Edits to a minibinder against an orphan Flavobacteriaceae protein

The surface covered by this binder had two parts: a greasy helix near the target's N-terminus, and a patch of strands and loops near its C-terminus, where hydrophobic side chains sat among acidic ones. The target was an orphan protein from Flavobacteriaceae, possibly just one domain of it, and the binder was a 64-residue miniprotein with three helices.

Target sequence: MKTFHVSVAMILALLLWTPAETAAQSSRTVAVVEVDRPAKRKIRRKKRRAVRRTLRKLPRGTRTIVWRNVNYYPVRGRYYLARRGVYVRAFPPVGFRIRRLAVKPIRLVVRSRTFWFAEGVFYKKADDGFEVVPTPVGAVVPELPEEAEAIDMNGLASYELNDAIYREVADGYEIIELLDE

Starting binder: QRYYFGSEYGRIFYLFYQLFRLLRSGRVKISDEERRQFIAIVRRNKFIFSEKFYERLRELIRRA

This is the structural model for those sequences.
Amino acid sequence: MKTFHVSVAMILALLLWTPAETAAQSSRTVAVVEVDRPAKRKIRRKKRRAVRRTLRKLPRGTRTIVWRNVNYYPVRGRYYLARRGVYVRAFPPVGFRIRRLAVKPIRLVVRSRTFWFAEGVFYKKADDGFEVVPTPVGAVVPELPEEAEAIDMNGLASYELNDAIYREVADGYEIIELLDE
Amino acid sequence: QRYYFGSEYGRIFYLFYQLFRLLRSGRVKISDEERRQFIAIVRRNKFIFSEKFYERLRELIRRA
């Protein structure tokens, strides 16, 4: 029986056949925060994708958290970095600390360890607040943040957020794989 | 950072995700030509990856 070497060649052929310039052509639209008023919930092709990735202004009174010489701007449980006139959605690294979360996190117990989940980030309690920890594979969250992106995994409903793959299960969404490992 | 997947991006990201899984398995080898082409394609599509995933994917391609 032959190996999956053909599958790698098929992936390459498909990527070469698919025009990447069409995907790159959309960068201007994605870089701008567009708040569409989706009063209607039809099958949307791409309306939700631009929301909250970029802010032109921070809310008044937004504080700055400096970690390893990088300025993070927390806004409603999400984090942004300043980039040439705008603020771009980011995820803080493991070890990042915050004294208080602006949204109520979901408390989870995974293999006898307690975690707090908010907006795609997992935390543990620390002496002075919360500390970002590696995403725990096998954790089940009851709901995904709106930002999670749907992907097709052979007919199984799956989602990507913060370099983690979530798969729909009976009682929520299970983290099955990390993209940075 | 990272662009959201719509119909036009979701298909492309899915292919890169499949490549990632195959290469991470350690059971797949690629030719020098395939390696060069994958590196070029990943770089051309850099905007759809997080910085961490971008670097990880390139590392896996180099080692394969």

All structures and effects on binding here came from computation, and none from experiment. Each design was made from, and compared with, the best one so far, which I call the baseline. Edited residues always belong to the binder.

The first design changed Arg24 to Lys in helix 1, and its predicted affinity was much higher than the baseline's. Arginine had formed a salt bridge with target Glu177 and a hydrogen bond to the backbone of target Leu178. Lysine kept both and also bonded to the backbone of target Glu181. The pose shifted too: binder Gly10 gained a backbone hydrogen bond with target Asn154, while binder Tyr17 lost its bond to target Glu177. The benefit may therefore have come from the overall fit as well as the lysine. This design became the baseline.

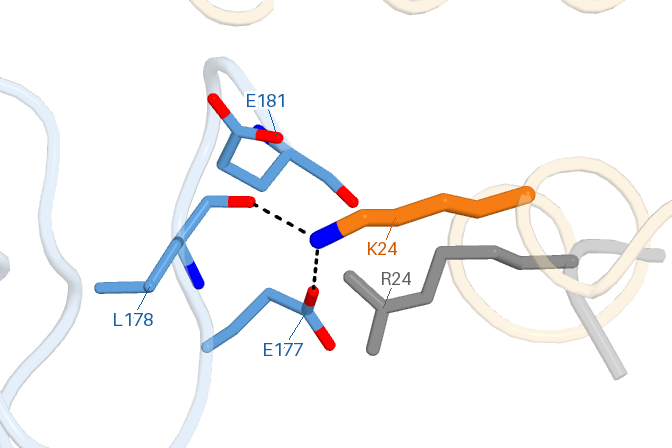
Arg24 to Lys beside target Glu177, Leu178 and Glu181, with the old side chain gray, the new one orange and target residues blue. These views use one predicted model apiece and draw its polar contacts as dashes; some don't hold up in repeat predictions, and the text doesn't count them.

Ser50 to Thr, in the loop before helix 3, came with Lys52 to Arg in that helix, and the design behaved as an improved binder in the model. Threonine kept serine's hydrogen bond to target Glu160 and, with its extra methyl group, also nestled against target Glu149, Ile151 and Glu160. Arginine preserved lysine's salt bridges to target Asp163 and Asp180. The pose moved, with binder Tyr17 regaining its hydrogen bond and binder Tyr9 reaching target Thr22. Neither edit could be credited alone, and both were carried forward.

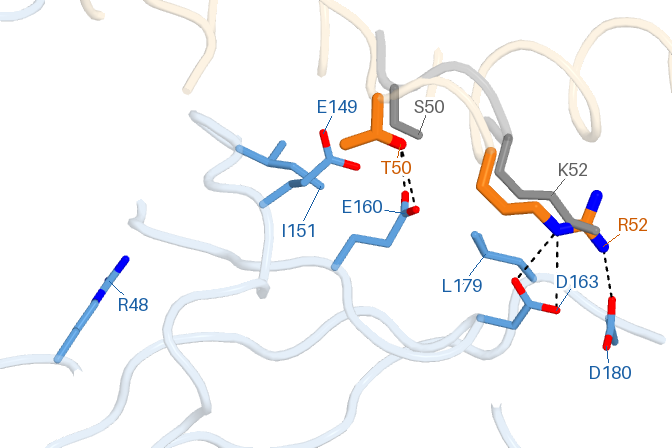
Ser50 to Thr and Lys52 to Arg, with target Glu149, Ile151, Glu160, Asp163, Leu179 and Asp180.

With Asn45 to Arg in helix 2, the predicted association deteriorated sharply. Asparagine had made no steady contact with the target, yet the arginine design could not be placed reliably. The contacts did not explain this, and the baseline stayed.

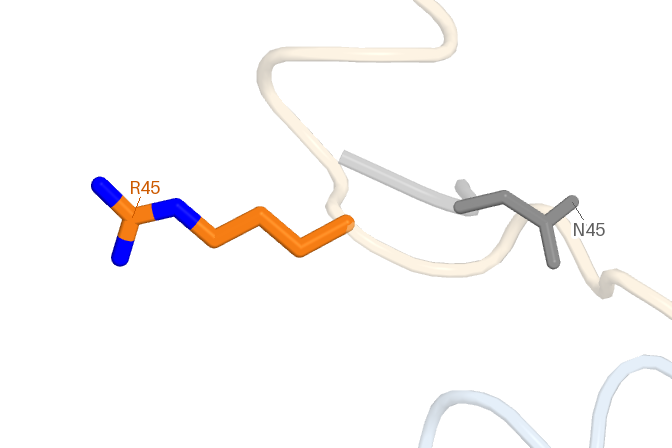
Asn45 to Arg overlaid on the baseline pose, with no target residue near enough to draw.

When Phe38 to Gln in helix 2 was assessed, the design was predicted to bind far less strongly than the baseline. The ring had rested on Val8 and Leu12 of the target's greasy helix, and with glutamine no dependable pose emerged. A polar amide was probably a poor match for those hydrocarbon side chains.

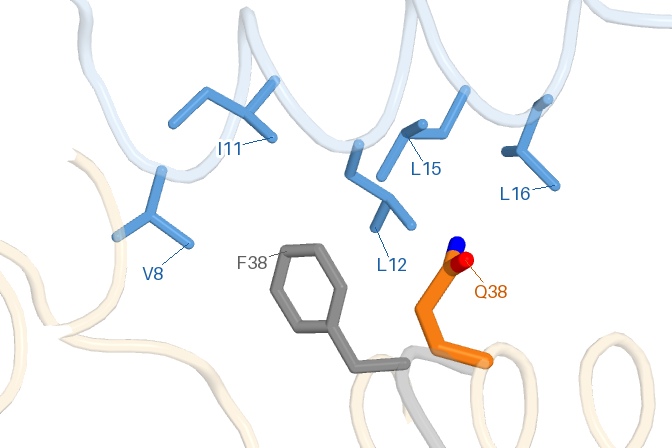
Phe38 to Gln overlaid on the baseline pose, near target Val8, Ile11, Leu12, Leu15 and Leu16.

For Arg56 to Ser in helix 3, computed affinity seemed much lower than the baseline's. Arginine had lain along target Leu179 and hydrogen bonded to its backbone. Serine was presumably too short to do either, and the binder's placement became uncertain.

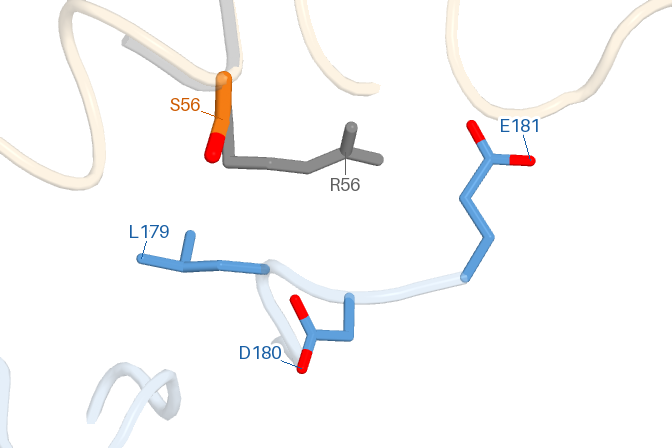
Arg56 to Ser overlaid on the baseline pose, near target Leu179, Asp180 and Glu181.

Predicted binding after Ile41 to Val in helix 2 and Arg52 to Ser in helix 3 was far worse than the baseline's, with no trustworthy pose. Isoleucine had touched target Leu15 and Leu16, and arginine had paired with target Asp163 and Asp180. The design trimmed a hydrophobic side chain on one part of the interface and removed a charge on the other, so either could have been responsible.

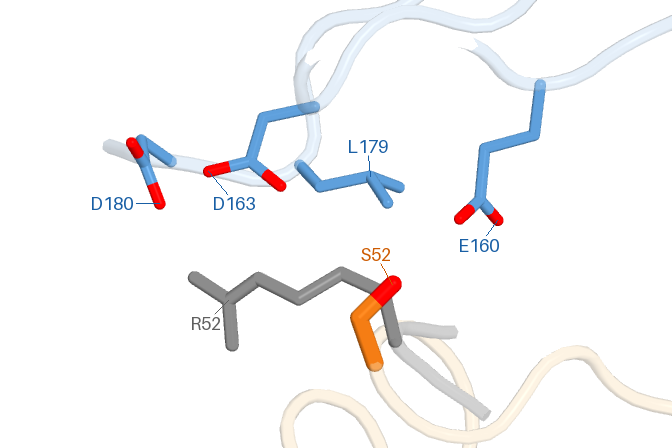
Arg52 to Ser overlaid on the baseline pose, near target Glu160, Asp163, Leu179 and Asp180.

The design combining Phe13 to Leu in helix 1 with Arg56 to Glu had much lower predicted affinity. Phenylalanine had covered target Ile151 and Met153, a job for which leucine offers less surface. Glutamate could not donate arginine's hydrogen bond to the target Leu179 backbone, and it brought negative charge to an acidic region. Both were plausible causes, but the model gave no firm pose to inspect.

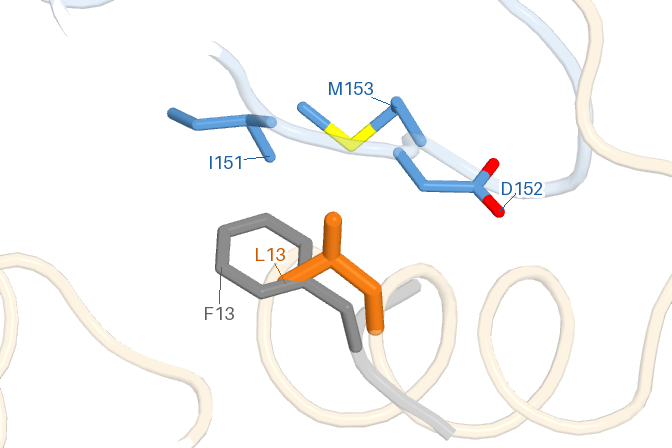
Phe13 to Leu overlaid on the baseline pose, near target Ile151, Asp152 and Met153.

Ile30 to Arg, in the loop after helix 1, behaved as a badly compromised binder in the prediction. Isoleucine had leaned on target Val8, whereas arginine found no steady partner and the binder adopted a different pose. A charged side chain likely suited this hydrophobic spot poorly.

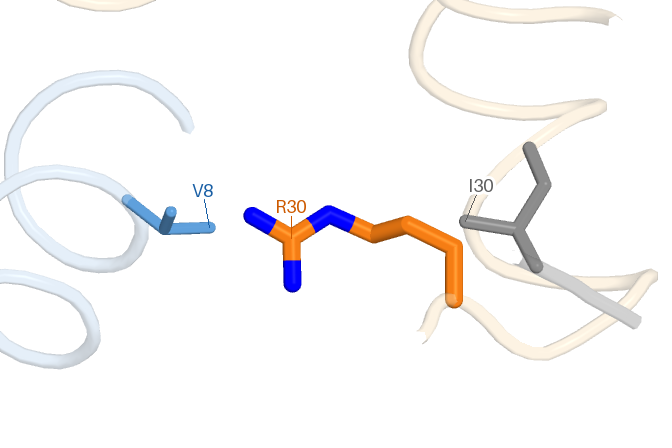
Ile30 to Arg beside target Val8.

With Tyr3 to Val near the N-terminus and Leu19 to Lys in helix 1, the modelled association fell off steeply and the pose was left unresolved. Tyrosine had lain against target Glu34, and leucine against target Ile11. Putting a charge against the greasy helix looked costly, although the loss of the tyrosine ring could also have mattered.

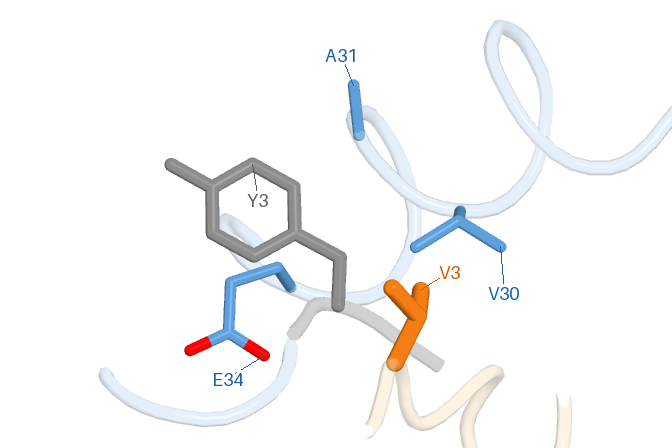
Tyr3 to Val overlaid on the baseline pose, near target Val30, Ala31 and Glu34.

Gly10 to Asn in helix 1 was assessed together with Thr50 to Leu, and the design was expected to bind far more weakly than the baseline. Glycine had made a backbone-to-backbone hydrogen bond with target Asn154, a close approach that a side chain might obstruct. Leucine lacked the hydroxyl that threonine had offered target Glu160. No convincing pose came out, and the two effects could not be separated.

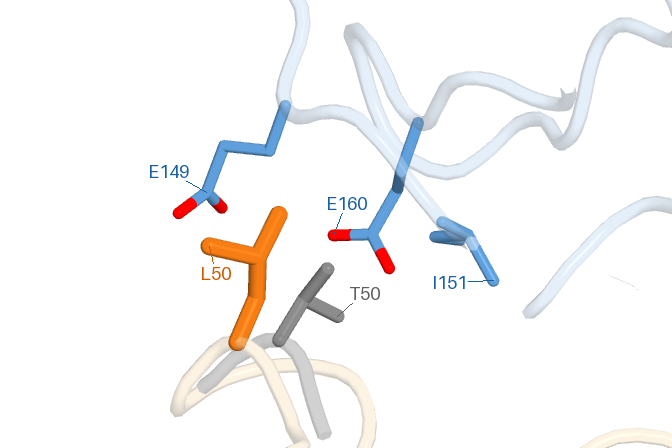
Thr50 to Leu overlaid on the baseline pose, near target Glu149, Ile151 and Glu160.

For Leu22 to Thr in helix 1 with Leu60 to His in helix 3, predicted affinity appeared much lower, and the docking was unreliable. Leu22 had sat against target Ser7 and Val8, which the shorter, more polar threonine would cover less well. Leu60 had no steady target contact, so any harm there may have come through the binder's own fold.

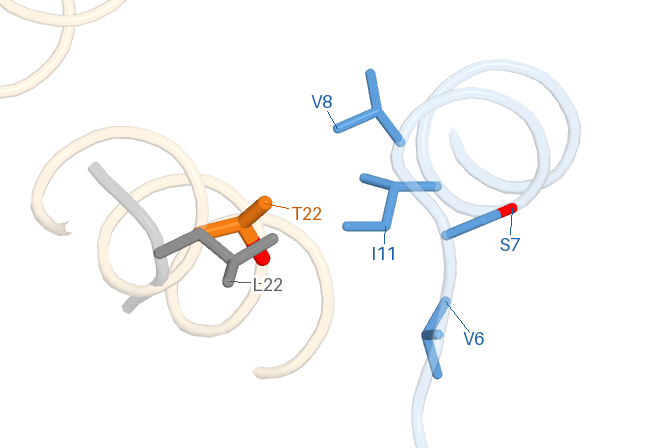
Leu22 to Thr near target Val6, Ser7, Val8 and Ile11.

Computed binding after Phe47 to Leu in helix 2 was far worse than the baseline's. The ring had reached target Ser26, while leucine made no lasting contact. As the pose shifted, binder Tyr3 picked up target Ala157 and binder Tyr9 lost its hold on target Thr22. The larger ring may have helped to seat the binder.

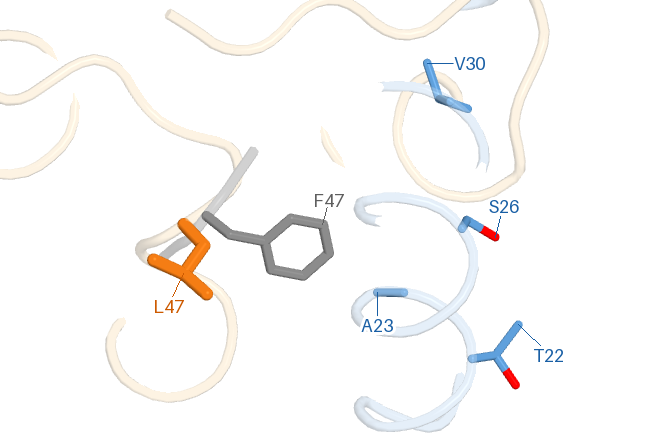
Phe47 to Leu near target Thr22, Ala23, Ser26 and Val30.

The design with Phe53 to Leu and Leu60 to Tyr, both in helix 3, showed much lower predicted affinity and no well-defined pose. Phe53 had spanned target Ile165 and Leu179, hydrophobic residues within the acidic patch, and leucine may have filled that space less well. Leu60 had been away from steady contact, but a bulky tyrosine there could have disturbed the binder itself.

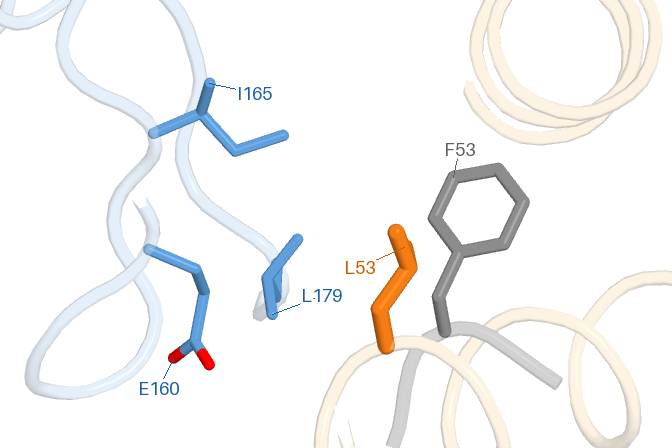
Phe53 to Leu near target Glu160, Ile165 and Leu179.

Phe20 to Tyr in helix 1 behaved as a much poorer binder in the model. Tyrosine kept the ring's contacts with target Glu177 and Leu179 and added a hydrogen bond to the backbone of target Leu178. However, the pose shifted, and binder Arg52 lost its salt bridge to target Asp180. Accommodating the hydroxyl apparently cost more than the new bond returned.

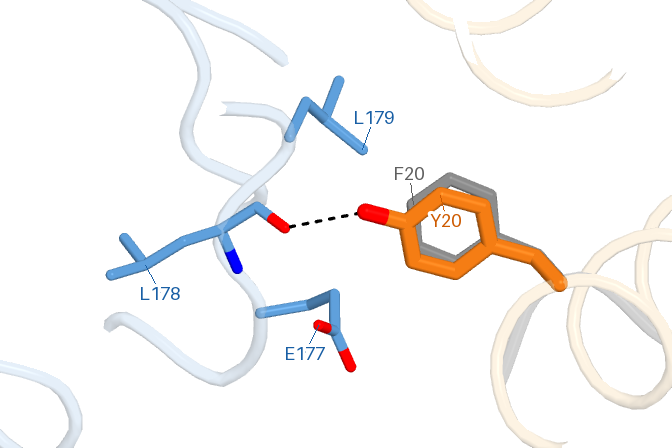
Phe20 to Tyr beside target Glu177, Leu178 and Leu179.

With Arg21 to Tyr in helix 1 and Arg44 to Gln in helix 2, the predicted association weakened greatly and the binder had no clear placement. Arg21 had formed a salt bridge with target Glu177, which neutral tyrosine could not replace. Arg44 had only grazed target Ala20 and Ala23. The salt bridge was the more obvious loss, though it was not tested alone.

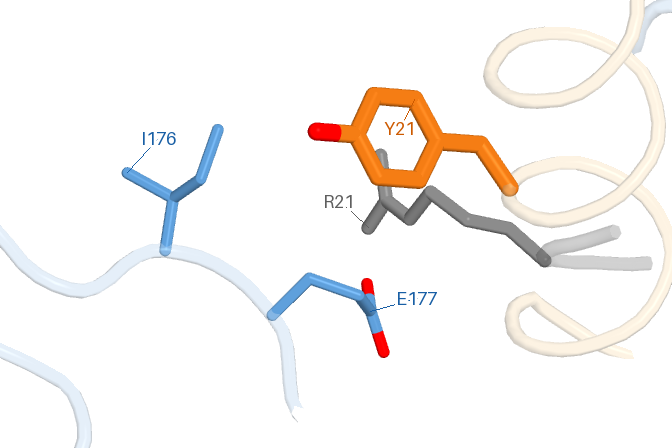
Arg21 to Tyr overlaid on the baseline pose, near target Ile176 and Glu177.

When the loop edits Arg2 to Ile and Phe49 to Met were assessed together, the design was predicted to bind more strongly than the baseline. Arginine had merely brushed target Glu34, phenylalanine had no steady contact, and neither replacement made one. Elsewhere, binder Phe5 gained contact with target Asp152 and the backbone of binder Gly6 hydrogen bonded to it, while binder Tyr9 let go of target Thr22. The benefit was probably indirect and could not be assigned to either edit. Both entered the baseline.

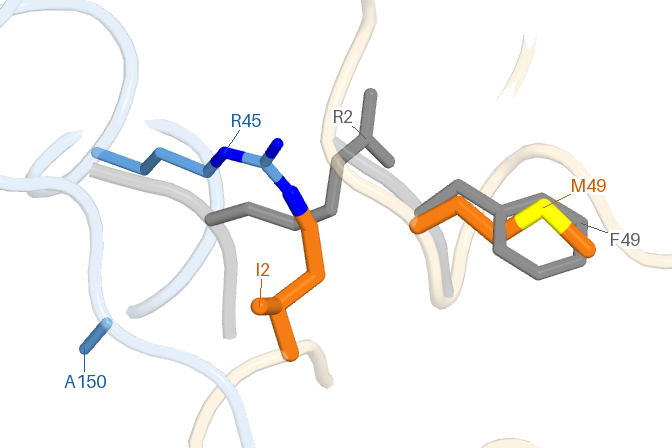
Arg2 to Ile and Phe49 to Met, with the old binder overlaid on the new pose, near target Arg45 and Ala150.

For Phe38 to Leu with Asn45 to Arg, computed affinity seemed far below the new baseline's, with no credible pose. Phe38 had been touching target Val8, Leu12 and Leu15, while Asn45 just skimmed target Thr22. Since Asn45 to Arg had already been very damaging alone, this design could not show whether leucine was tolerated at position 38.

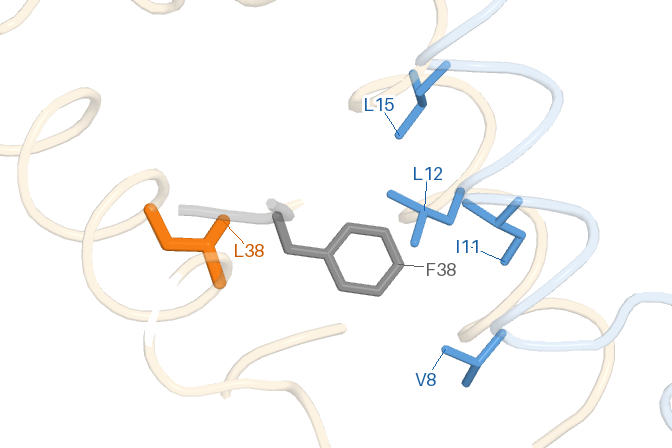
Phe38 to Leu overlaid on the baseline pose, near target Val8, Ile11, Leu12 and Leu15.

Predicted binding after Asn45 to Arg with Arg56 to Lys was far worse than the baseline's, and the pose was again uncertain. Lysine retained the positive charge, but might not have reproduced arginine's contact and backbone hydrogen bond with target Leu179. The arginine at position 45, in place of an asparagine that hardly met the target, could have accounted for the result by itself.

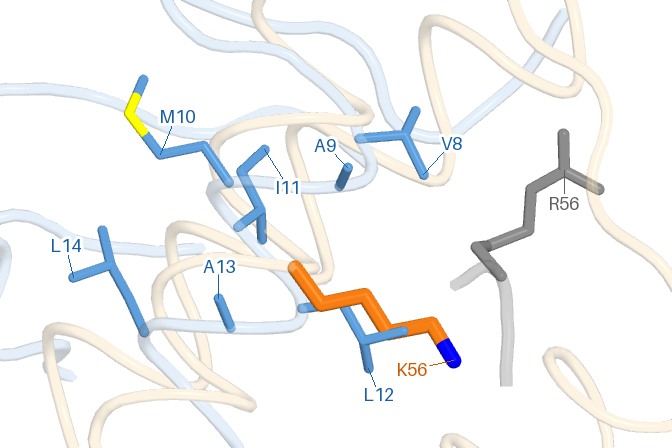
Arg56 to Lys overlaid on the baseline pose, with target residues Val8 through Leu14 drawn.

The best design overall carried Arg2 to Ile, Arg24 to Lys, Phe49 to Met, Ser50 to Thr and Lys52 to Arg. It was predicted to bind far better than the starting design, and its interface was modelled with confidence.

Final binder: QIYYFGSEYGRIFYLFYQLFRLLKSGRVKISDEERRQFIAIVRRNKFIMTERFYERLRELIRRA

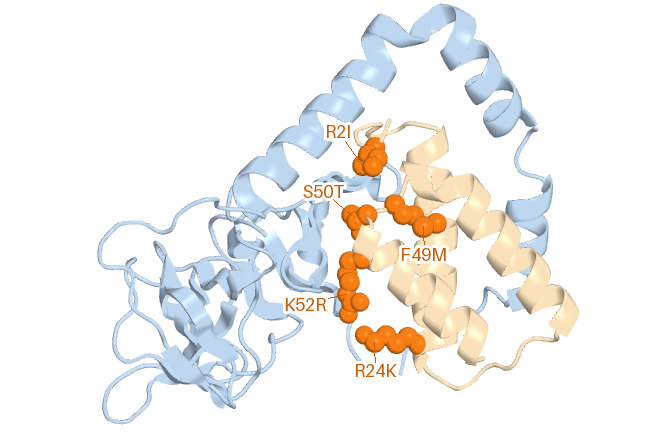
The final complex, with the target pale blue, the binder pale orange and side chains that differ from the start as orange spheres.

Along the target's greasy helix, the predictions favored hydrophobic binder residues: Leu19, Leu22, Ile30, Phe38 and Ile41, with a ring at Phe47 farther along. The evidence was clearest for Ile30, Phe38 and Phe47, which were edited alone.

On the C-terminal patch, they favored the binder's aromatic Phe13, Phe20 and Phe53 over the exposed hydrophobic residues, with positive side chains around them. Binder Arg21 and Lys24 paired with target Glu177, Arg52 with target Asp163 and Asp180, and Arg56 reached the target Leu179 backbone. Lysine outdid arginine at position 24. Binder Thr50 supplied a small hydroxyl-bearing side chain for target Glu160, and Gly10 lay close to the target backbone, although those two, like Phe13, Arg21, Arg52 and Phe53, were only edited in pairs.

The predictions argued against polar or charged side chains facing the greasy helix, shrinking the interface rings, stripping positive charge from beside the acidic patch, tyrosine at binder position 20 and arginine at binder position 45.